# Antibody Recognition of a DUF960 Protein

A site that mixes exposed hydrophobic side chains with charges of both signs sets an antibody a double problem: it must cover the nonpolar surface while offering partners to the polar groups it removes from water. The DUF960 domain-containing protein from Eubacteriales presents such a site, with strands bearing aliphatic, aromatic and charged residues beside loops rich in carboxylates and tyrosines. Every structure and binding effect described here is a computed prediction, not a measurement.

Target sequence: MFDKTKYLTRGVQEQLTIPLQRALWEMIDLLTIEKDYLQIFELTQISESQIHILHRQEVPGFSSELSIHGNLQKEKLKIYVIDDGDYSTMLLAEEY

Starting antibody Fv: VH: QITLKESGPTLVKPTQTLTLTCTVSGFSLTSYNVHWIRQPPGKALEWLGVIRIDDQIKYNAAFMSRLTITKDNSKNQVVLTMNNMDPVDTATYYCARTGKPHPPFFYWGQGTLVTVSS VL: DIQMTQSPSSLSASVGDRVTITCKASQDIKDDLAWYQQKPGKAPKLLIYDADSRATGVPDRFSGSGYGTDFTFTISSLQPEDIATYFCQQYYSPPYTFGQGTKLEIK

Predicted complex (target, then binder):
Amino acid sequence: MFDKTKYLTRGVQEQLTIPLQRALWEMIDLLTIEKDYLQIFELTQISESQIHILHRQEVPGFSSELSIHGNLQKEKLKIYVIDDGDYSTMLLAEEY
Amino acid sequence: QITLKESGPTLVKPTQTLTLTCTVSGFSLTSYNVHWIRQPPGKALEWLGVIRIDDQIKYNAAFMSRLTITKDNSKNQVVLTMNNMDPVDTATYYCARTGKPHPPFFYWGQGTLVTVSS
Amino acid sequence: DIQMTQSPSSLSASVGDRVTITCKASQDIKDDLAWYQQKPGKAPKLLIYDADSRATGVPDRFSGSGYGTDFTFTISSLQPEDIATYFCQQYYSPPYTFGQGTKLEIK
Repeated sequence: MFDKTKYLTRGVQEQLTIPLQRALWEMIDLLTIEKDYLQIFELTQISESQIHILHRQEVPGFSSELSIHGNLQKEKLKIYVIDDGDYSTMLLAEEY
Repeated sequence: QITLKESGPTLVKPTQTLTLTCTVSGFSLTSYNVHWIRQPPGKALEWLGVIRIDDQIKYNAAFMSRLTITKDNSKNQVVLTMNNMDPVDTATYYCARTGKPHPPFFYWGQGTLVTVSS
Repeated sequence: DIQMTQSPSSLSASVGDRVTITCKASQDIKDDLAWYQQKPGKAPKLLIYDADSRATGVPDRFSGSGYGTDFTFTISSLQPEDIATYFCQQYYSPPYTFGQGTKLEIK
């Protein structure tokens, strides 16, 4: 799962820097438990240069938090990464 | 227009098996999860379970011994089967669709009242 | 299972009043909290999702707030058509659970 062609939406391209996009894909790749088809990321700007990332999946349950250096255009942003078997797509929750 | 509609018997005798069909329109069952929820008269809603777009099924543990959810993507149908019905299972049964890939439920069927009595 | 406890169980208010309903989760659910309106004989209608986001077409007199375990739903100026039962739902983890509801009546 998450091992086929990877797509991202225009909203993701506009809102997330390439390093931030790569960080989210890497967090999925680093999962040591069974991957759910839906990966949820809640991004929060917590300072001028710090982004807090909450990474979750529902089945099996998983939650992890970390902070990285970077800037968002918005204070908060929710991202989905969805695997449909043939490909994976990173999108803004609002785009779904 | 997104619609969901529950159909099936409205009266079931104790010990019988209930089968309800949710027929959906305006979206694909390969793209959105459809859940079953019930509401006993005058009581809180109870989540029963979901068959997800990845065909994984999750049941509320309180019902899982009697509950089966299936779907047919080509017929736009999600089917609830509940064995060994009891008068306490009298409720309005809803199917509902998420607006996101997980809850909450943005679209609900009208519901069907199922009465379990002799 | 995550229990959702609403307060009050019933409420009577006049048109134009500010109405506040609370919901408490038995564990941290982040902002995975929705508010529904249900009128007699009807299916629930989603009003608020992710604790504070209004669903499309919901009037701005309806609002929500909270994070973690304590959540608040507010009607800023009660209208006659707001007679209903209101309830919360958590969707942080299955089984997804609902509050018992608050029946709202107009004086």

HC and LC mark the antibody's heavy and light chains, and residues without a chain label belong to the target. Numbering is sequential along each chain.

## Trial 1. CDR-H2 and CDR-H3

HC Arg52→Met/HC His102→Tyr is predicted to weaken binding greatly relative to the start. HC Arg52 forms a salt bridge with target Asp36 and lies against Tyr37 and Val59, while HC His102 rests on Leu38 and Tyr80. The variant cannot be placed reliably on the target. Methionine's lack of charge, tyrosine's bulk or both may be responsible.

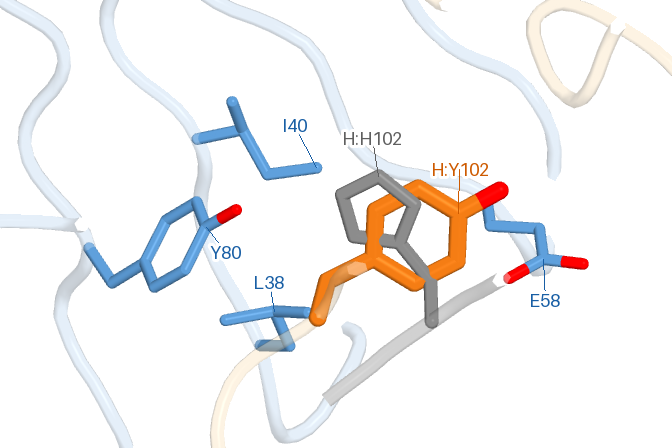
HC His102→Tyr is shown with the old side chain in gray, the new in orange and target Leu38, Ile40, Glu58 and Tyr80 in blue. The close-ups each come from a single predicted structure, whose polar contacts are dashed; a bond that most other predictions lack is treated as absent in the text.

## Trial 2. CDR-L1 and CDR-L3

With LC Asp32→Glu/LC Tyr92→Ala, predicted binding is weaker. Both original residues engage target Arg56, the aspartate through a salt bridge and the tyrosine through packing. No dependable structure emerges. Alanine removes the ring, and the longer acid might sit less comfortably near Glu42, but their effects cannot be separated.

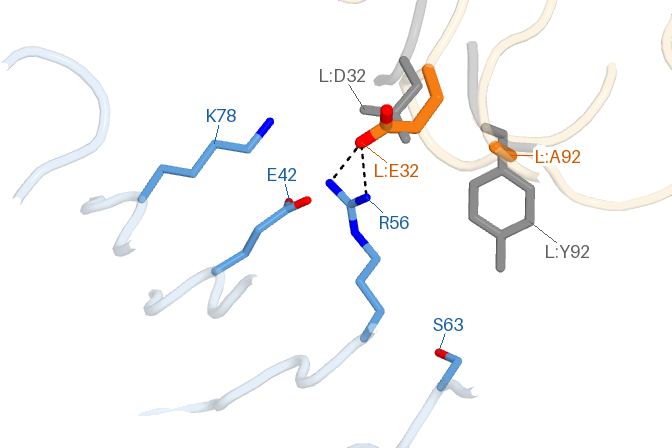
LC Asp32→Glu/LC Tyr92→Ala appears with target Glu42, Arg56, Ser63 and Lys78.

## Trial 3. CDR-H3

HC Pro101→Tyr brings a large predicted loss. The proline nestles among target Leu38, Tyr80 and Tyr96, with a backbone hydrogen bond to Tyr37. The variant's placement is uncertain, but a compact ring that restrains the loop plausibly suits this patch better than a large phenol.

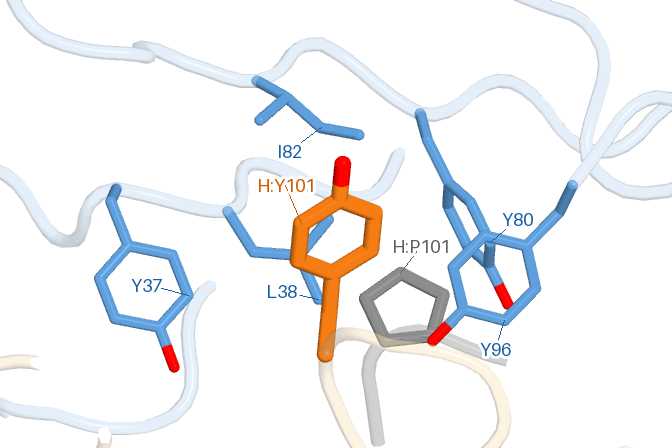
Target Tyr37, Leu38, Tyr80, Ile82 and Tyr96 are drawn with HC Pro101→Tyr.

## Trial 4. CDR-L3

LC Tyr92→Gln/LC Tyr96→Glu is predicted to impair binding. The changes remove the ring against target Arg56 and the phenol that touches and hydrogen-bonds to Glu58. A new carboxylate could repel Glu58, although no reliable model is available to apportion the loss.

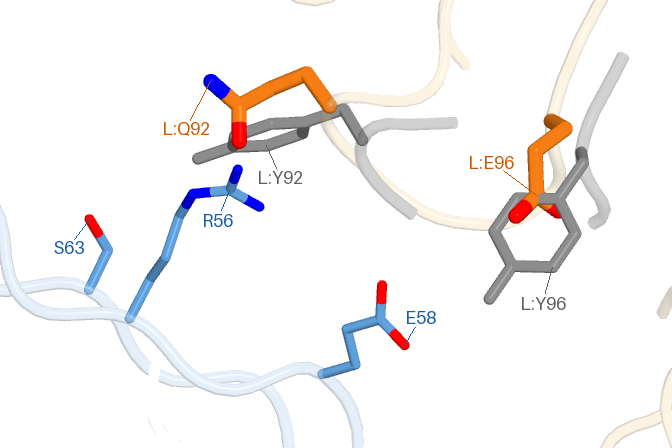
LC Tyr92→Gln/LC Tyr96→Glu is shown with target Arg56, Glu58 and Ser63.

## Trial 5. CDR-L3

The LC Tyr96→Leu variant is predicted to bind far more weakly. Its contacts are unresolved, but leucine cannot replace the tyrosine's hydrogen bond to target Glu58. Since the preceding pair also removes that bond and costs less, the bond alone probably does not explain the size of this loss.

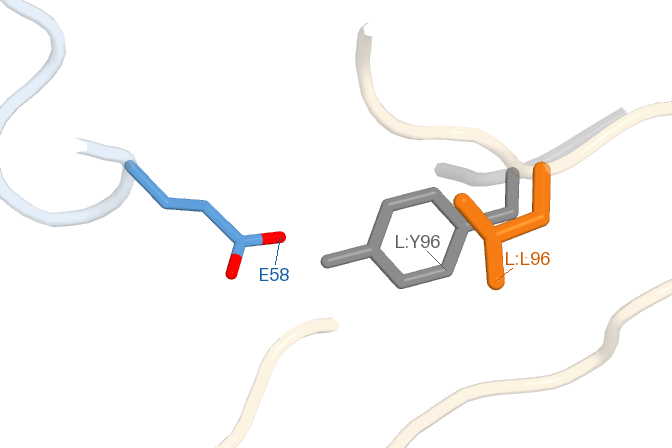
LC Tyr96→Leu appears with target Glu58.

## Trial 6. CDR-H2

HC Arg52→Lys is predicted to weaken binding sharply, and it yields no well-defined complex. Positive charge alone appears insufficient here. Arginine's flat guanidinium can pair with target Asp36 while the side chain lies against Tyr37 and Val59, a geometry that lysine may not reproduce.

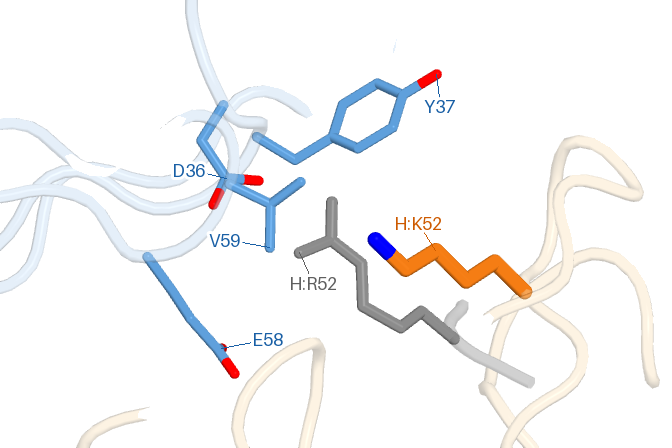
HC Arg52→Lys is shown with target Asp36, Tyr37, Glu58 and Val59.

## Trial 7. CDR-H2

HC Lys58→Tyr is predicted to strengthen binding, and the variant becomes the best design so far. Both side chains contact target Val59. An aromatic ring probably gives this nonpolar loop residue a broader, more rigid partner than a flexible, charged lysine does.

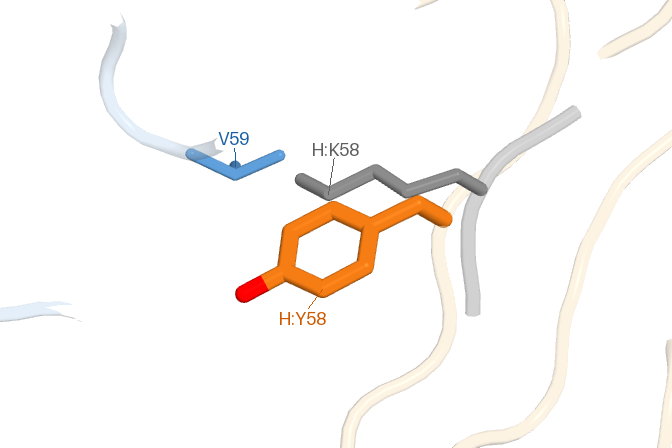
HC Lys58→Tyr appears with target Val59.

## Trial 8. CDR-H2

HC Ile53→Arg leaves predicted binding about the same and is not kept. Packing against target Tyr37 gives way to a salt bridge with Asp84 and a hydrogen bond to Tyr96, while HC Arg52 gains a salt bridge to Glu58. The new polar contacts may only repay the lost packing and the cost of shedding water.

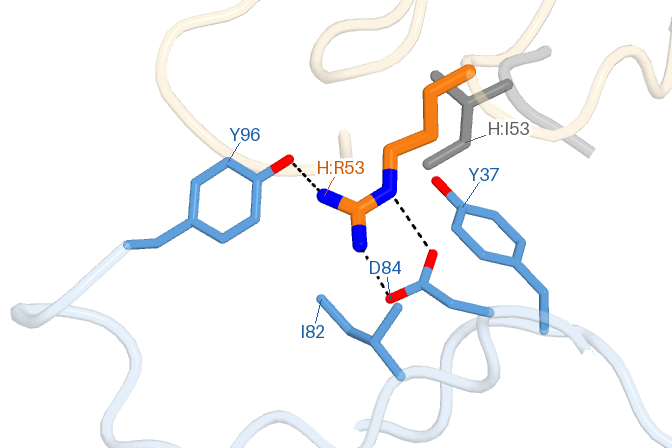
Target Tyr37, Ile82, Asp84 and Tyr96 are drawn with HC Ile53→Arg.

## Trial 9. CDR-H1 and CDR-H2

For HC Asn33→Trp/HC Tyr58→Trp, predicted binding is much weaker than for the best design so far. The asparagine hydrogen-bonds to target Tyr37, and the tyrosine covers Val59. Either indole might crowd its surroundings, but the variant has no trustworthy placement to show which.

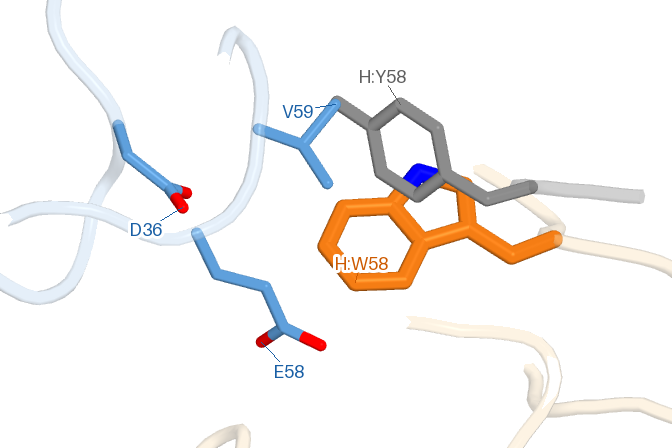
HC Tyr58→Trp is shown with target Asp36, Glu58 and Val59.

## Trial 10. CDR-L2

LC Asp50→Tyr produces a predicted loss. Tyrosine lies against target Lys78 and Ala93 and hydrogen-bonds to Tyr80 and the Ala93 backbone, but the aspartate's salt bridge to Lys78 is gone. HC Ser31, HC Lys100 and HC His102 also lose hydrogen bonds. The added contacts apparently fail to offset those displaced.

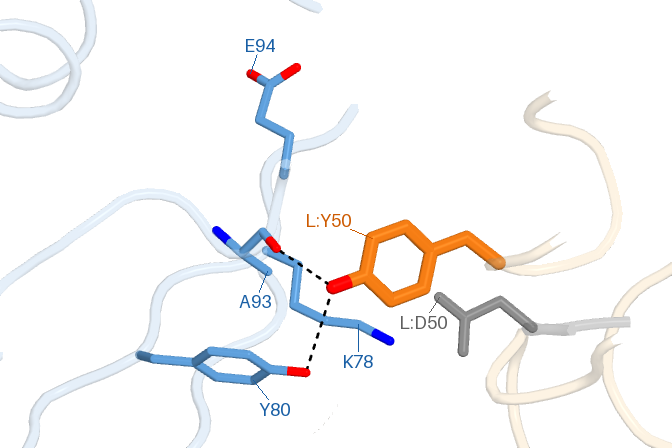
LC Asp50→Tyr appears with target Lys78, Tyr80, Ala93 and Glu94.

## Trial 11. CDR-H3

HC His102→Val is predicted to impair binding. In the best design so far, histidine contacts target Leu38 and Tyr80 and hydrogen-bonds to the latter. Valine only grazes these residues, Ile40 and Glu58, and the neighboring HC Pro101 loses its backbone hydrogen bond to Tyr37. A short, nonpolar side chain seems unable to supply either the reach or the polarity of imidazole.

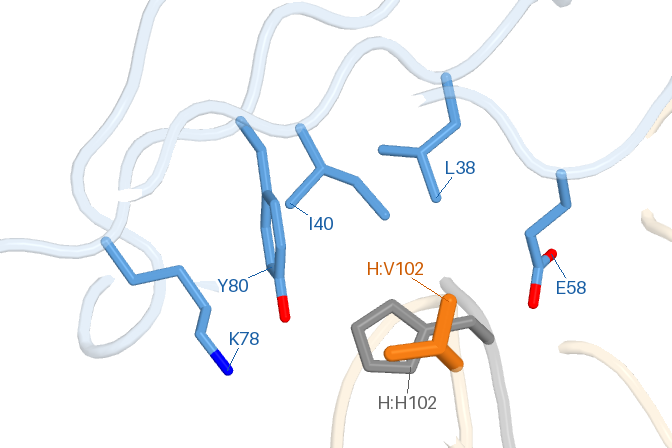
HC His102→Val is shown with target Leu38, Ile40, Glu58, Lys78 and Tyr80.

## Trial 12. CDR-H2 and CDR-L3

HC Gln56→Lys/LC Pro94→Tyr brings a large predicted gain, and both changes join HC Tyr58 in the best design so far. Where glutamine has no lasting contact, lysine forms a salt bridge with target Glu34. Where proline merely brushes Glu58 and Val59, tyrosine settles against Val59.

CDR-H3 also adjusts: HC His102 hydrogen-bonds to Glu58, HC Pro103 meets Tyr80 and HC Phe106 meets target Tyr96, while some backbone hydrogen bonds disappear. Charge pairing and added nonpolar contact are both plausible causes, and neither change can be credited alone.

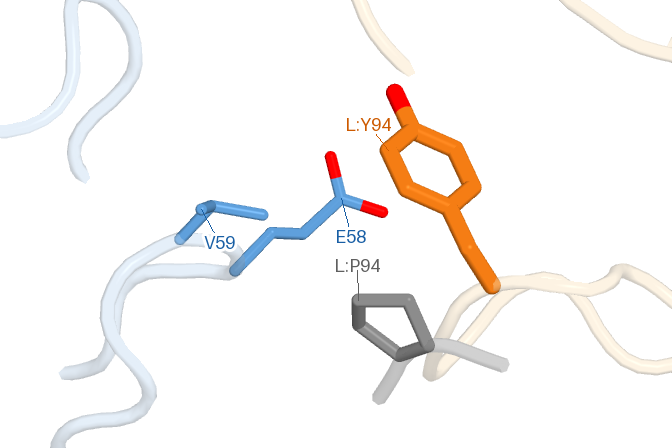
LC Pro94→Tyr appears with target Glu58 and Val59.

## Trial 13. CDR-H3

In this new background, HC His102→Val is predicted to weaken binding greatly. Histidine now touches target Leu38, Glu58 and Tyr80 and hydrogen-bonds to Glu58, whereas valine retains only the Leu38 contact. The steeper penalty suggests that the adjusted interface leans more heavily on the imidazole.

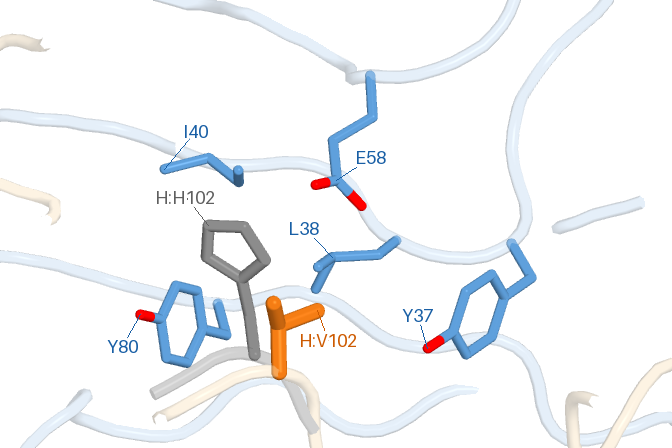
Target Tyr37, Leu38, Ile40, Glu58 and Tyr80 are drawn with HC His102→Val.

## Trial 14. CDR-H3

With HC His102→Asp, the antibody is predicted to bind much more weakly. Aspartate exchanges histidine's contacts with target Leu38 and Glu58 for salt bridges to Arg56 and Lys78 and a hydrogen bond to Tyr80. The antibody shifts, however, breaking the links from HC Asn33 to Tyr37 and from HC Lys56 to Glu34. Local charge pairing seems to come at the expense of the wider fit.

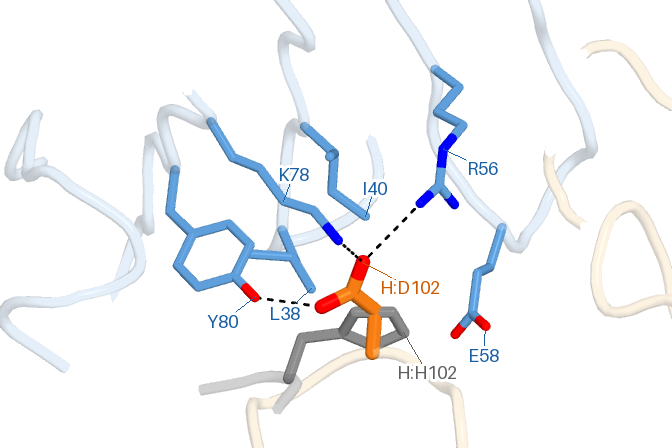
HC His102→Asp is shown with target Leu38, Ile40, Arg56, Glu58, Lys78 and Tyr80.

## Trial 15. CDR-H2

Predicted binding is far weaker after HC Arg52→Trp. The salt bridge to target Asp36 and the packing against Tyr37 vanish, and the antibody docks differently, with tryptophan against Gln45 and Glu48. Together with the lysine variant, this suggests that arginine's shape and charge jointly help orient the antibody.

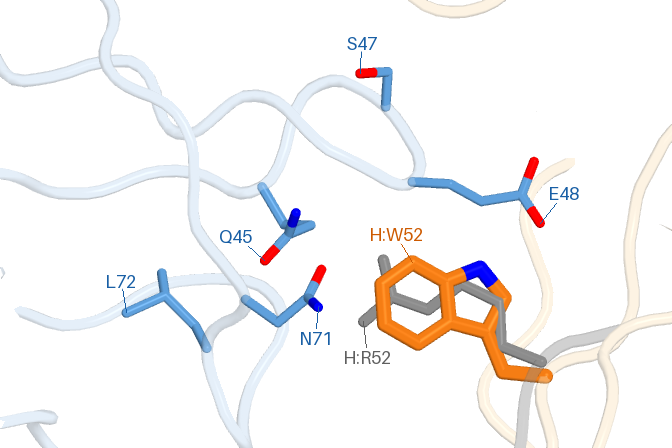
HC Arg52→Trp appears with target Gln45, Ser47, Glu48, Asn71 and Leu72, with the old antibody superimposed on the new pose.

## Trial 16. CDR-H3

HC Pro103→Arg is predicted to improve binding and is kept. Proline's contact with target Tyr80 gives way to packing against Leu38 and a salt bridge with Glu58, despite the nearby positive charges of Arg56 and Lys78. HC Pro101 and HC His102 leave Leu38, gaining contact with target Tyr96 and a hydrogen bond to the Ala93 backbone, respectively, while HC Lys100 pairs with Asp84. The benefit may therefore reflect the whole loop's rearrangement.

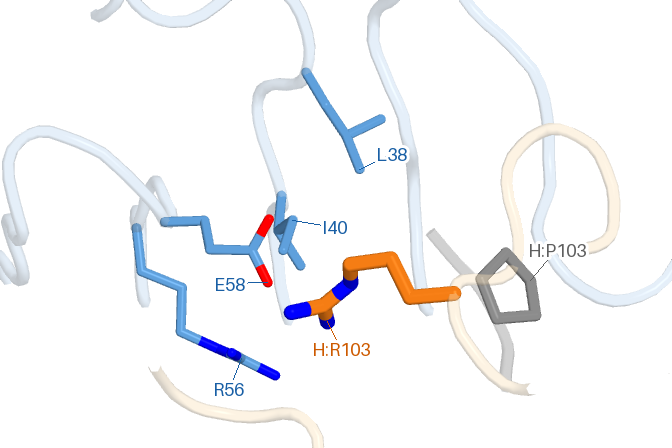
HC Pro103→Arg is shown with target Leu38, Ile40, Arg56 and Glu58, with the old antibody superimposed on the new pose.

## The resulting design

The best design overall carries HC Gln56→Lys/HC Lys58→Tyr/HC Pro103→Arg/LC Pro94→Tyr and is predicted to bind far more tightly than the start, with a confidently modelled interface.

Final sequence: VH: QITLKESGPTLVKPTQTLTLTCTVSGFSLTSYNVHWIRQPPGKALEWLGVIRIDDKIYYNAAFMSRLTITKDNSKNQVVLTMNNMDPVDTATYYCARTGKPHRPFFYWGQGTLVTVSS VL: DIQMTQSPSSLSASVGDRVTITCKASQDIKDDLAWYQQKPGKAPKLLIYDADSRATGVPDRFSGSGYGTDFTFTISSLQPEDIATYFCQQYYSYPYTFGQGTKLEIK

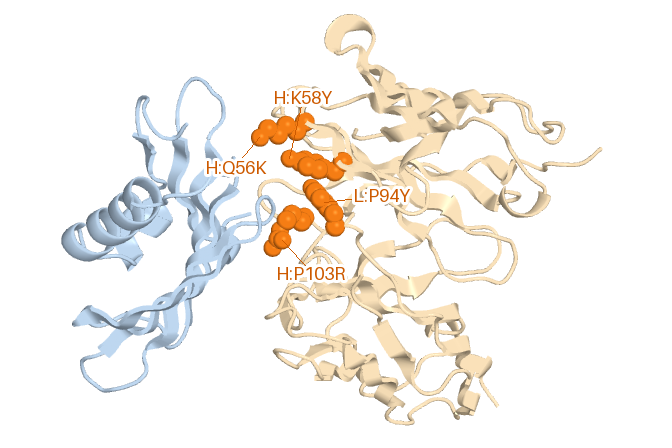
The final complex shows the target in pale blue, the antibody in pale orange and side chains that differ from the start as orange spheres.

## What the target asks of a binder

The predictions favor charges matched region by region. Basic HC Arg52, HC Lys56, HC Lys100 and HC Arg103 meet the target's loop acids Asp36, Glu34, Asp84 and Glu58, respectively. Acidic LC Asp31, LC Asp32 and LC Asp50 face the basic strand patch formed by Arg56 and Lys78.

Between these charges, the models favor rings and hydrogen-bonding groups: HC Tyr58 and LC Tyr94 against Val59, LC Tyr96 at Glu58, and HC Asn33 at Tyr37. In CDR-H3, compact HC Pro101 covers Tyr80, Leu91 and target Tyr96, while HC His102 provides both packing and polarity.

The predictions disfavor replacing HC Arg52, even with lysine, or putting tyrosine at HC 101 or LC 50, valine or aspartate at HC 102, or leucine at LC 96. Each new contact is best weighed against those it displaces across the interface.